The target was a UBC core domain-containing protein from green plants (Viridiplantae).

Target sequence: MVSRVNEGTFKLTLQFMEDYPNKPPTVRFVSRMFHPNIYADGSICLDILQNQWSPIYDVAAILTSIQSLLCDPNPNSPANSEAARMFSENKREYNRRVREIVEQSWTAD

Starting nanobody, numbered sequentially like the target: QVQLVESGGGLVQAGGSLRLSCAASGRTSSTYPMGWFRQAPGKEREIVGAISASGVGTYYADSVRGRVTISRDYAQNTVYLQMNSLKPEDTAVYYCAALPLLPRGSFPSDSAWHYWGQGTQVTVSS

Backbone model:
Amino acid sequence: MVSRVNEGTFKLTLQFMEDYPNKPPTVRFVSRMFHPNIYADGSICLDILQNQWSPIYDVAAILTSIQSLLCDPNPNSPANSEAARMFSENKREYNRRVREIVEQSWTAD
Amino acid sequence: QVQLVESGGGLVQAGGSLRLSCAASGRTSSTYPMGWFRQAPGKEREIVGAISASGVGTYYADSVRGRVTISRDYAQNTVYLQMNSLKPEDTAVYYCAALPLLPRGSFPSDSAWHYWGQGTQVTVSS
């Protein structure tokens, strides 16, 4: 269903501070993204990285949750209003825009 | 698939200590957070505590904080729940659980946990 997002190659950074695991790492996409829950600066609107964090989450759990978010956007937590509106109201155009971003990811450095 | 088997339950006097064990089978069990839940008669099942796959991070419910410790033995693929200063209200069936996929927003809810053991009874007498 969301294979277009899964086919892209996207860079992200995880920065683990001294207070980890009591606080989440800072997670940010470096690659250009078009997604309802990803801010323009690459930060991610994802509850487990914010107010639903738990010390029991490690890197694998965080990455799995981010992958799930990419494949299944949350319309109730918009970080990119254009992407969120398009996802909800014009899925065909949303998929076209995502495909453009995936294709750009193949040539970006 | 993961199979979980709890042991170590029994009858103990108030103020006493007990260590529960959760033997896991399947290599992927060491890559998941593990948790302990309990269910007293007539009550909903509630989280007691949890430990990250790496063992670095732990969580404990307020009702048991300071009285329990969760640890892992990776060589034996076993998770322990050490309970001290036991109270009659700790009487319950205790379950081990594994969290193979991270749910968005609700790790303390038992619905987020996929694999479960059959439970072991702990009875604390006054």

All structures and effects on binding described here were predicted by computer, not measured.

## Thr58Val and Gly105Leu

In the starting nanobody, the first reference, Thr58 in CDR2 grazed target Pro55 and Ile56, while Gly105 in CDR3 grazed target Asp47, Ile48 and Gln52. Mutating them to valine and leucine left predicted binding about the same, and neither was kept. Val58 only brushed target Pro55, and Leu105 target Ile48, so the added hydrophobic surface probably found little to bury against.

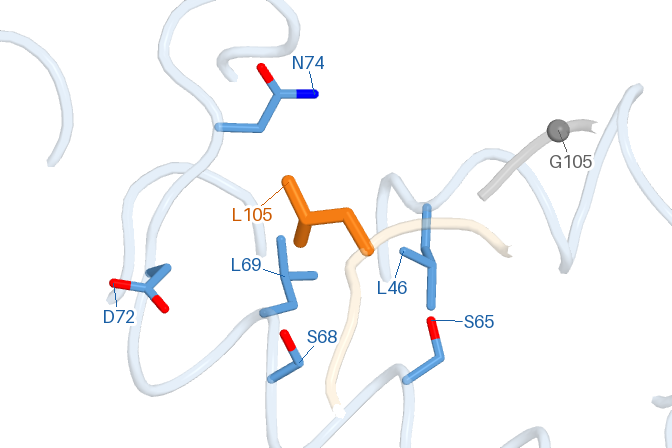
Gly105Leu near target Leu69 and Asp72, with binders overlaid, the old side chain gray, the new one orange and target residues blue. These views use one predicted model apiece and draw its polar contacts as dashes; the discussion ignores those that don't recur across predictions.

## Gly57Lys and Leu102Met

Binder Gly57 lay at the edge of target Pro21, Pro55 and Ile56, and binder Leu102 rested against target Tyr57 and Ser65. With lysine and methionine in their places, predicted binding was far weaker. No reliable complex emerged. Lysine may have crowded CDR2, but either mutation could have been responsible.

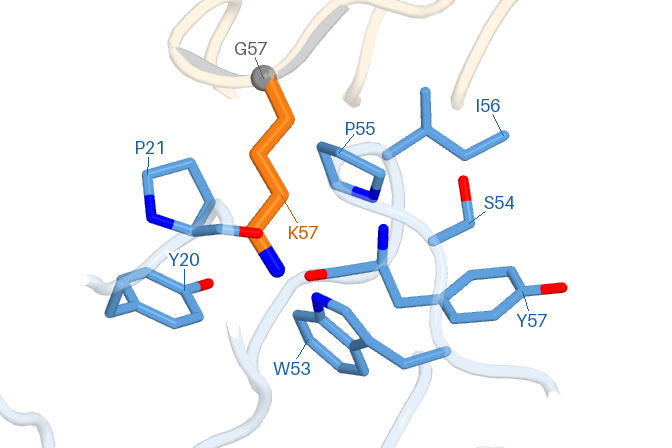
Gly57Lys overlaid on the reference pose, near target Pro21, Pro55 and Ile56.

## Ala50His and Arg104Asn

This candidate changed Ala50, which sat against target Ile56, and Arg104, which lay along target Leu46 and Leu69 and formed a salt bridge with Asp72. The result was a large predicted loss. The nanobody could not be placed with confidence, perhaps because histidine needed too much room, because asparagine lacked arginine's reach and charge, or both.

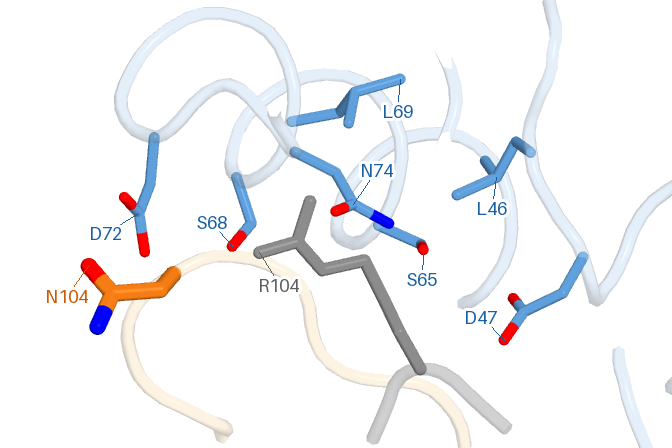
Arg104Asn overlaid on the reference pose, near target Leu46, Leu69 and Asp72.

## Gly57Phe

Binder Gly57, lightly touching target Pro21, Pro55 and Ile56, was next mutated alone to phenylalanine. Predicted affinity fell sharply, and the complex was left uncertain. As with lysine, a large side chain may not have fitted, or the loop may have needed a backbone shape that favors glycine.

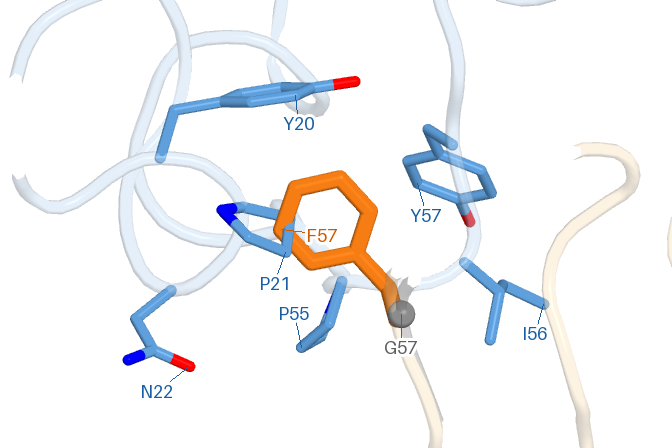
Gly57Phe overlaid on the reference pose, beside target Pro21, Pro55 and Ile56.

## Leu102Val and Phe107Asp

Two CDR3 side chains shrank: Leu102, which contacted target Tyr57 and Ser65, and Phe107, which covered target Ser54, Ile56 and Tyr57. Predicted binding hardly moved, and the reference stayed. Val102 met target Tyr57 and Ala61, while Asp107 found no lasting partner. Either the aromatic ring was dispensable or valine offset its loss.

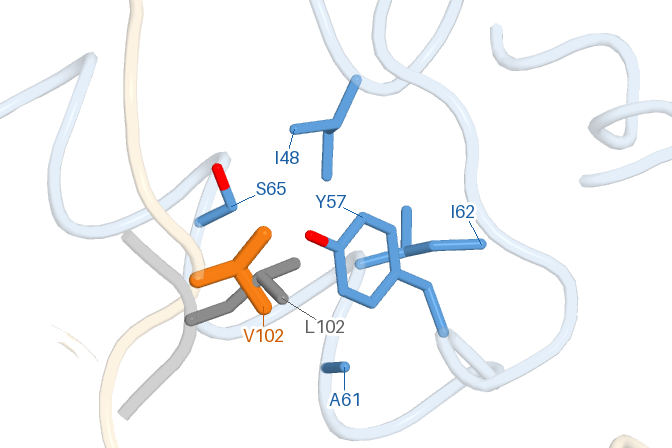
Leu102Val among target Tyr57, Ala61 and Ser65.

## Thr58Val and Leu102Pro

Valine again replaced Thr58, on the fringe of target Pro55 and Ile56, while proline replaced Leu102 against target Tyr57 and Ser65. Predicted binding was far stronger, and this candidate became the reference.

Val58 remained peripheral, but Pro102 nestled among target Ile48, Tyr57, Ala61 and Ser65. Its compact ring may have suited this largely nonpolar patch while stiffening CDR3, although this comparison did not separate the two mutations.

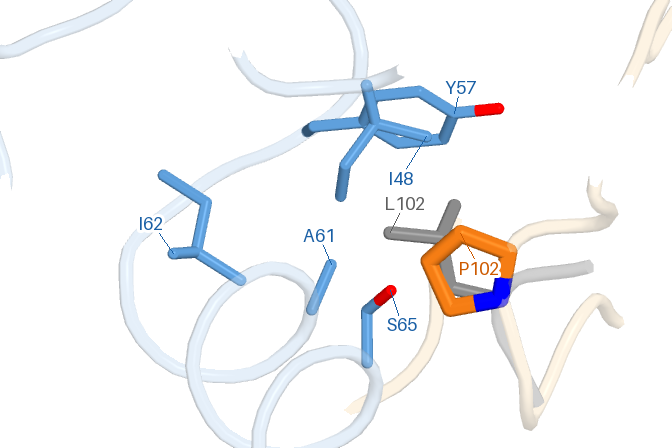
Leu102Pro among target Ile48, Tyr57, Ala61 and Ser65.

## Ser52Tyr

In the new reference, binder Ser52 was tucked against target Ile56 and Asp58. Tyrosine here was predicted to impair binding severely. No dependable binding arrangement was found, suggesting that an aromatic ring was too big for the space serine occupied.

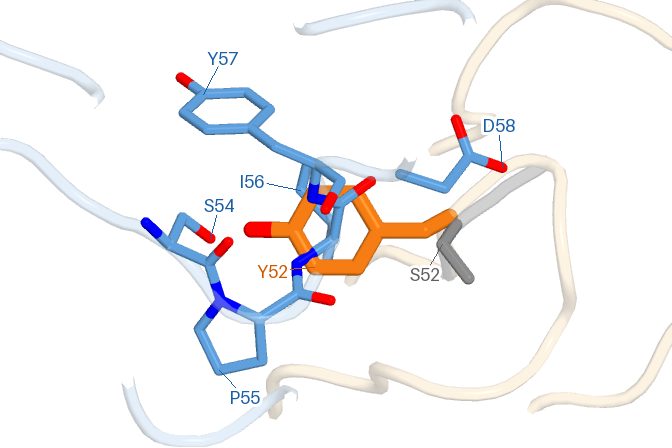
Ser52Tyr overlaid on the reference pose, near target Ile56 and Asp58.

## Ser54His and Pro100Asp

Binder Ser54 hydrogen-bonded through its backbone to target Asp58, and Pro100 skimmed target Thr64. Introducing histidine and aspartate made no clear difference to predicted affinity, so neither was carried forward.

His54 also hydrogen-bonded to target Asp58, while Asp100 had no stable contact. Binder Leu101 shifted from target Thr64 to Ala60 and Ala61, Pro102 traded target Ile48 for Thr64, and Ala53 lost its backbone bond to target Asp58. These changes may have canceled out.

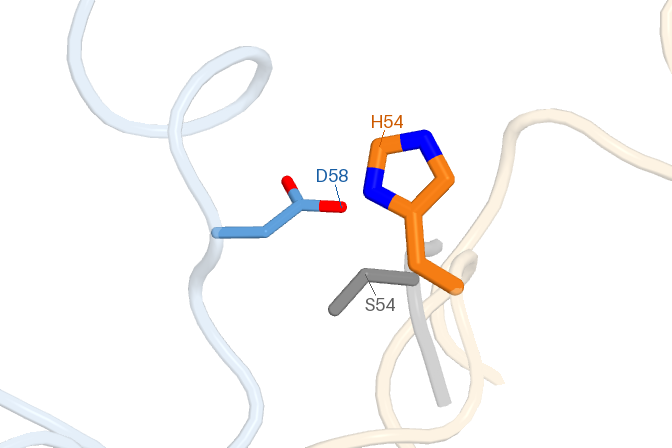
Ser54His beside target Asp58.

## Leu99Tyr and Leu101Asp

Of the two CDR3 leucines mutated here, Leu99 only just reached target Ile56 and Tyr57, whereas Leu101 leaned on Thr64 and Ser68 in a target helix. The pair was expected to hurt binding.

Tyr99 pressed against target Ile56 and Tyr57, but Asp101 made no steady contact. Binder Pro102 moved to target Thr64, ceding target Ile48 and Tyr57 to Pro103. A charge may have been unwelcome against the helix, or tyrosine may have displaced the loop.

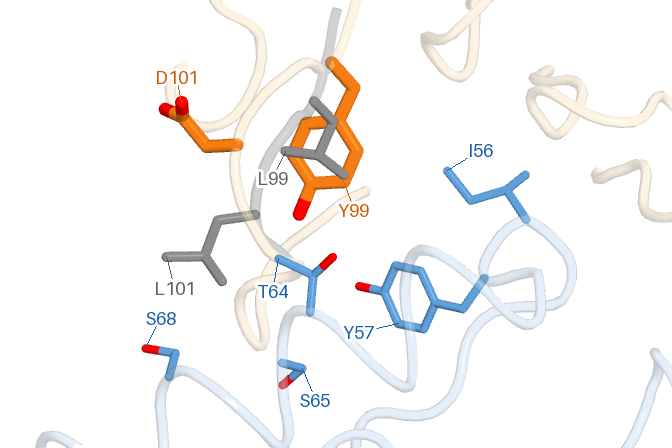
Leu99Tyr and Leu101Asp with target Ile56, Tyr57, Thr64 and Ser68.

## Arg104Met

Binder Arg104, by now hydrogen-bonded to the backbone of target Asp72, became an uncharged methionine. Predicted binding was essentially unchanged, and arginine stayed. Met104 had no persistent partner, and its neighbors shifted: Leu101 gained target Ala60 and Ala61, while Pro102 exchanged target Ile48 and Tyr57 for Thr64. The arginine's bond therefore seemed nonessential.

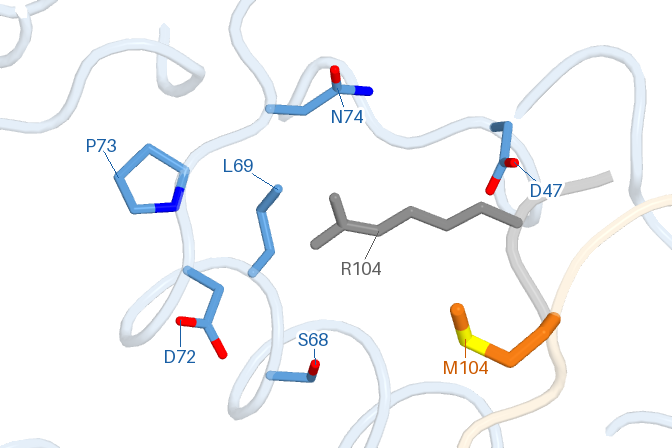
Arg104Met near target Asp72, Pro73 and Asn74.

## Ser52Asp and Tyr59Arg

Two charges entered CDR2, replacing Ser52, against target Ile56 and Asp58, and Tyr59, which brushed target Ile56. Predicted affinity dropped steeply, with no trustworthy pose. Aspartate could have been repelled by target Asp58, or been too large as tyrosine seemed to be, but the arginine could also have contributed.

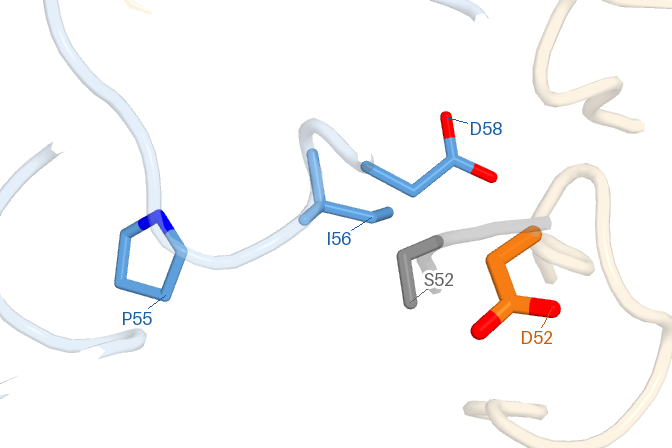
Ser52Asp near target Pro55, Ile56 and Asp58.

## Leu99Phe and Leu101Met

This candidate put other hydrophobic residues in place of Leu99, loosely beside target Ile56 and Tyr57, and Leu101, on target Thr64 and Ser68. A large predicted loss followed.

Phe99 engaged target Ile56 and Tyr57, but Met101 merely grazed target Ala61. Binder Pro102 lost target Ile48, and Ala53 its bond to target Asp58. Both candidates with an aromatic residue at 99 thus gained contact there and lost it at 101, though neither showed which mutation was to blame.

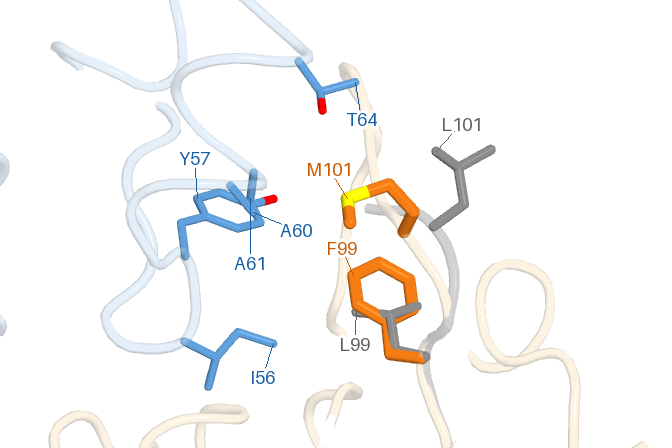
Leu99Phe and Leu101Met, with binders overlaid, near target Ile56, Tyr57, Ala61 and Thr64.

## Ala53Gly and Ser54Asn

Binder Ala53 and Ser54 both made backbone hydrogen bonds to target Asp58. Changing them to glycine and asparagine was predicted to improve binding, and both mutations joined the reference.

Asn54 kept its backbone bond and also packed against target Asp58, while Gly53 touched target Ile56 and Asp58 only faintly. Glycine's flexibility may have let asparagine settle against the acidic residue, but the credit belonged to the pair.

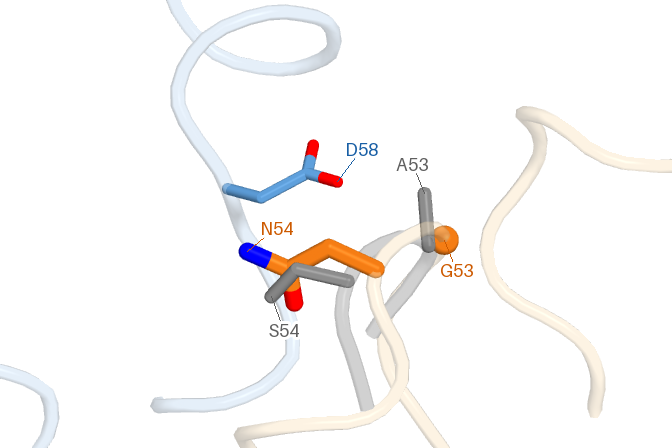
Ala53Gly and Ser54Asn beside target Asp58.

## Pro103Asn and Arg104Pro

Asparagine replaced Pro103, which skimmed target Asp47, Ile48 and Tyr57, and proline replaced Arg104, which bonded to the backbone of target Asp72. Predicted binding weakened. Asn103 had no consistent contact, and although Pro104 met target Asp47, binder Gly105 lost its backbone hydrogen bond to that residue. Moving the proline along by one position may have bent the loop unfavorably.

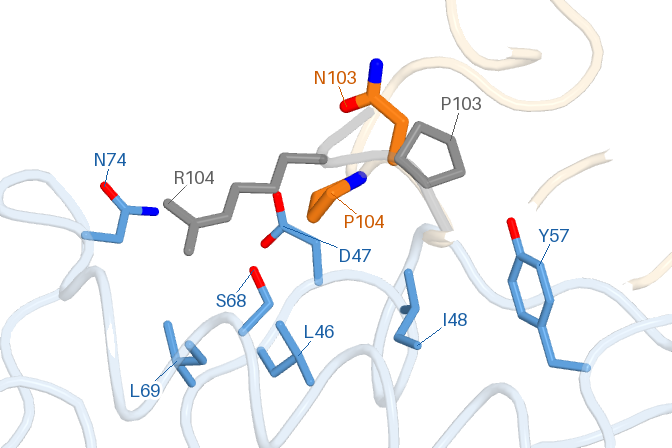
Pro103Asn and Arg104Pro near target Asp47, Ile48 and Tyr57.

## Ala50Phe

Binder Ala50, whose small side chain touched target Ile56, was mutated to phenylalanine. This was expected to hurt binding badly. As in the candidate carrying histidine here, no convincing complex formed, suggesting room for a methyl group but not a ring.

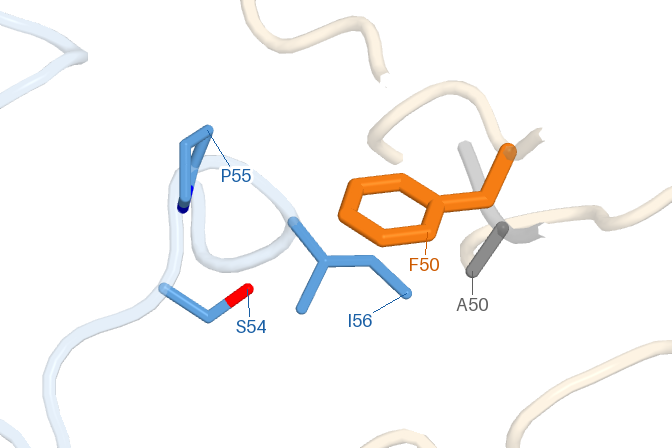
Ala50Phe overlaid on the reference pose, near target Ser54, Pro55 and Ile56.

## Ile51Phe

Next door, binder Ile51 made only glancing contact with target Ile56. Predicted affinity fell when it became phenylalanine. Phe51 touched the same residue just as lightly, so the contacts did not explain the loss.

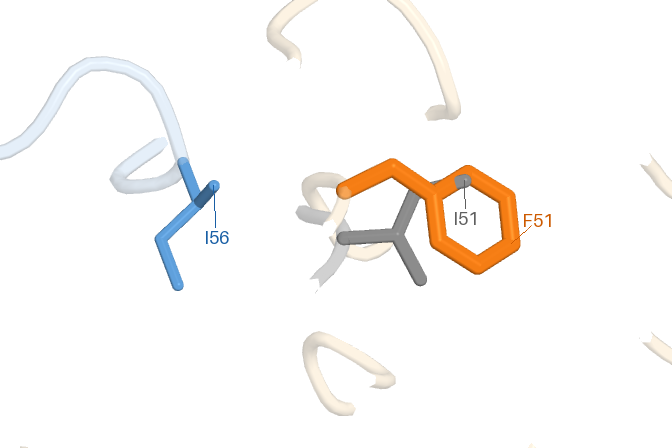
Ile51Phe beside target Ile56.

## Pro108Lys

Pro108 in CDR3 had no regular contact with the target. Its mutation to lysine brought a predicted gain and was carried forward. Lys108 had no steady partner either, but binder Arg104 gained contact with target Asn74 while Trp113 lost contact with target Ile56. The effect was probably indirect, perhaps through a change in loop shape.

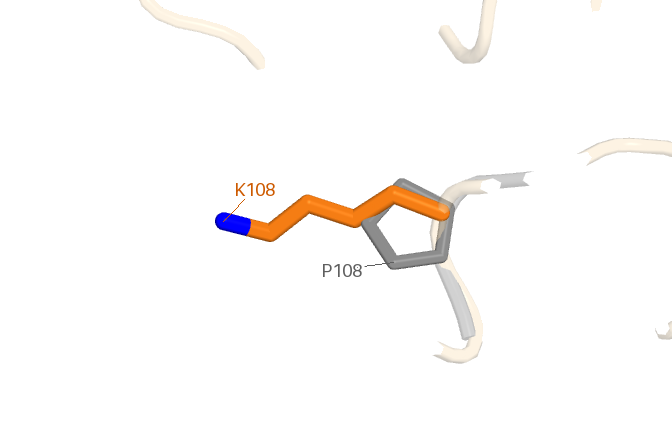
Pro108Lys, with no target residue close enough to draw.

## Pro102Val

Binder Pro102, seated among target Ile48, Tyr57, Ala61 and Ser65, was changed to valine. Predicted binding became much weaker. Valine reached the same four residues, but binder Leu101 lost target Thr64. Proline's advantage therefore probably lay in restraining the backbone and positioning its neighbor, which valine and the original leucine would do less well.

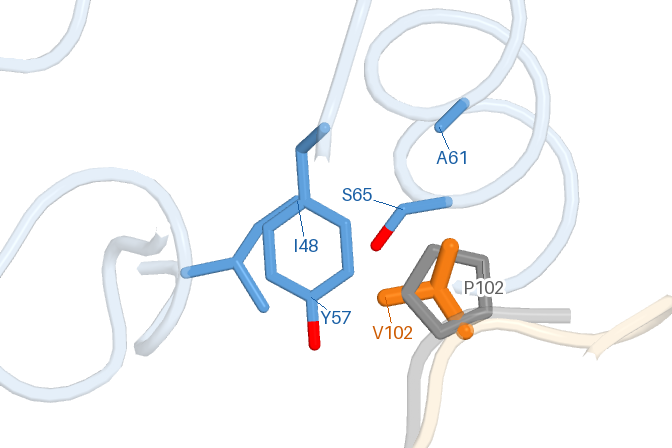
Pro102Val among target Ile48, Tyr57, Ala61 and Ser65.

## What the predictions favored

The best design was the Pro108Lys candidate, which also carried Ala53Gly, Ser54Asn, Thr58Val and Leu102Pro. Its predicted binding was far stronger than the starting nanobody's, with a confidently modelled interface.

Final sequence: QVQLVESGGGLVQAGGSLRLSCAASGRTSSTYPMGWFRQAPGKEREIVGAISGNGVGVYYADSVRGRVTISRDYAQNTVYLQMNSLKPEDTAVYYCAALPLPPRGSFKSDSAWHYWGQGTQVTVSS

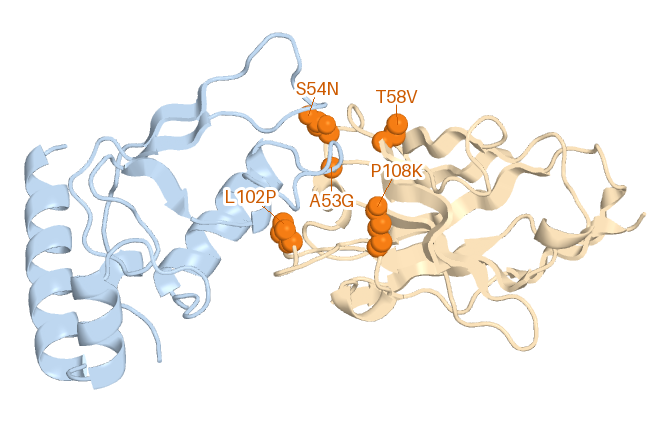
The final complex, with the target pale blue, the binder pale orange and side chains that differ from the start as orange spheres.

In CDR2, the predictions favored small residues around target Ile56: Ala50, Ser52 and Gly57. Target Asp58 was best served by the Gly53 and Asn54 pair, with asparagine supplying packing and a backbone hydrogen bond.

In CDR3, they favored rigid Pro102 against target Ile48, Tyr57, Ala61 and Ser65, with hydrophobic Leu101 on target Thr64 and Ser68, and lysine over proline at 108. Gly105 bonded through its backbone to target Asp47. Arg104 reached target Asp72 and Asn74, and Phe107 covered target Ser54 and Ile56, though each was replaced in a candidate without a clear predicted loss.

The predictions argued against rings at binder positions 50, 51, 52 and 57, and against trading Pro102 for valine. With less certainty, because the mutations came in pairs, they also disfavored charges at 52 and 59, replacing both Leu99 and Leu101, and moving the proline from 103 to 104.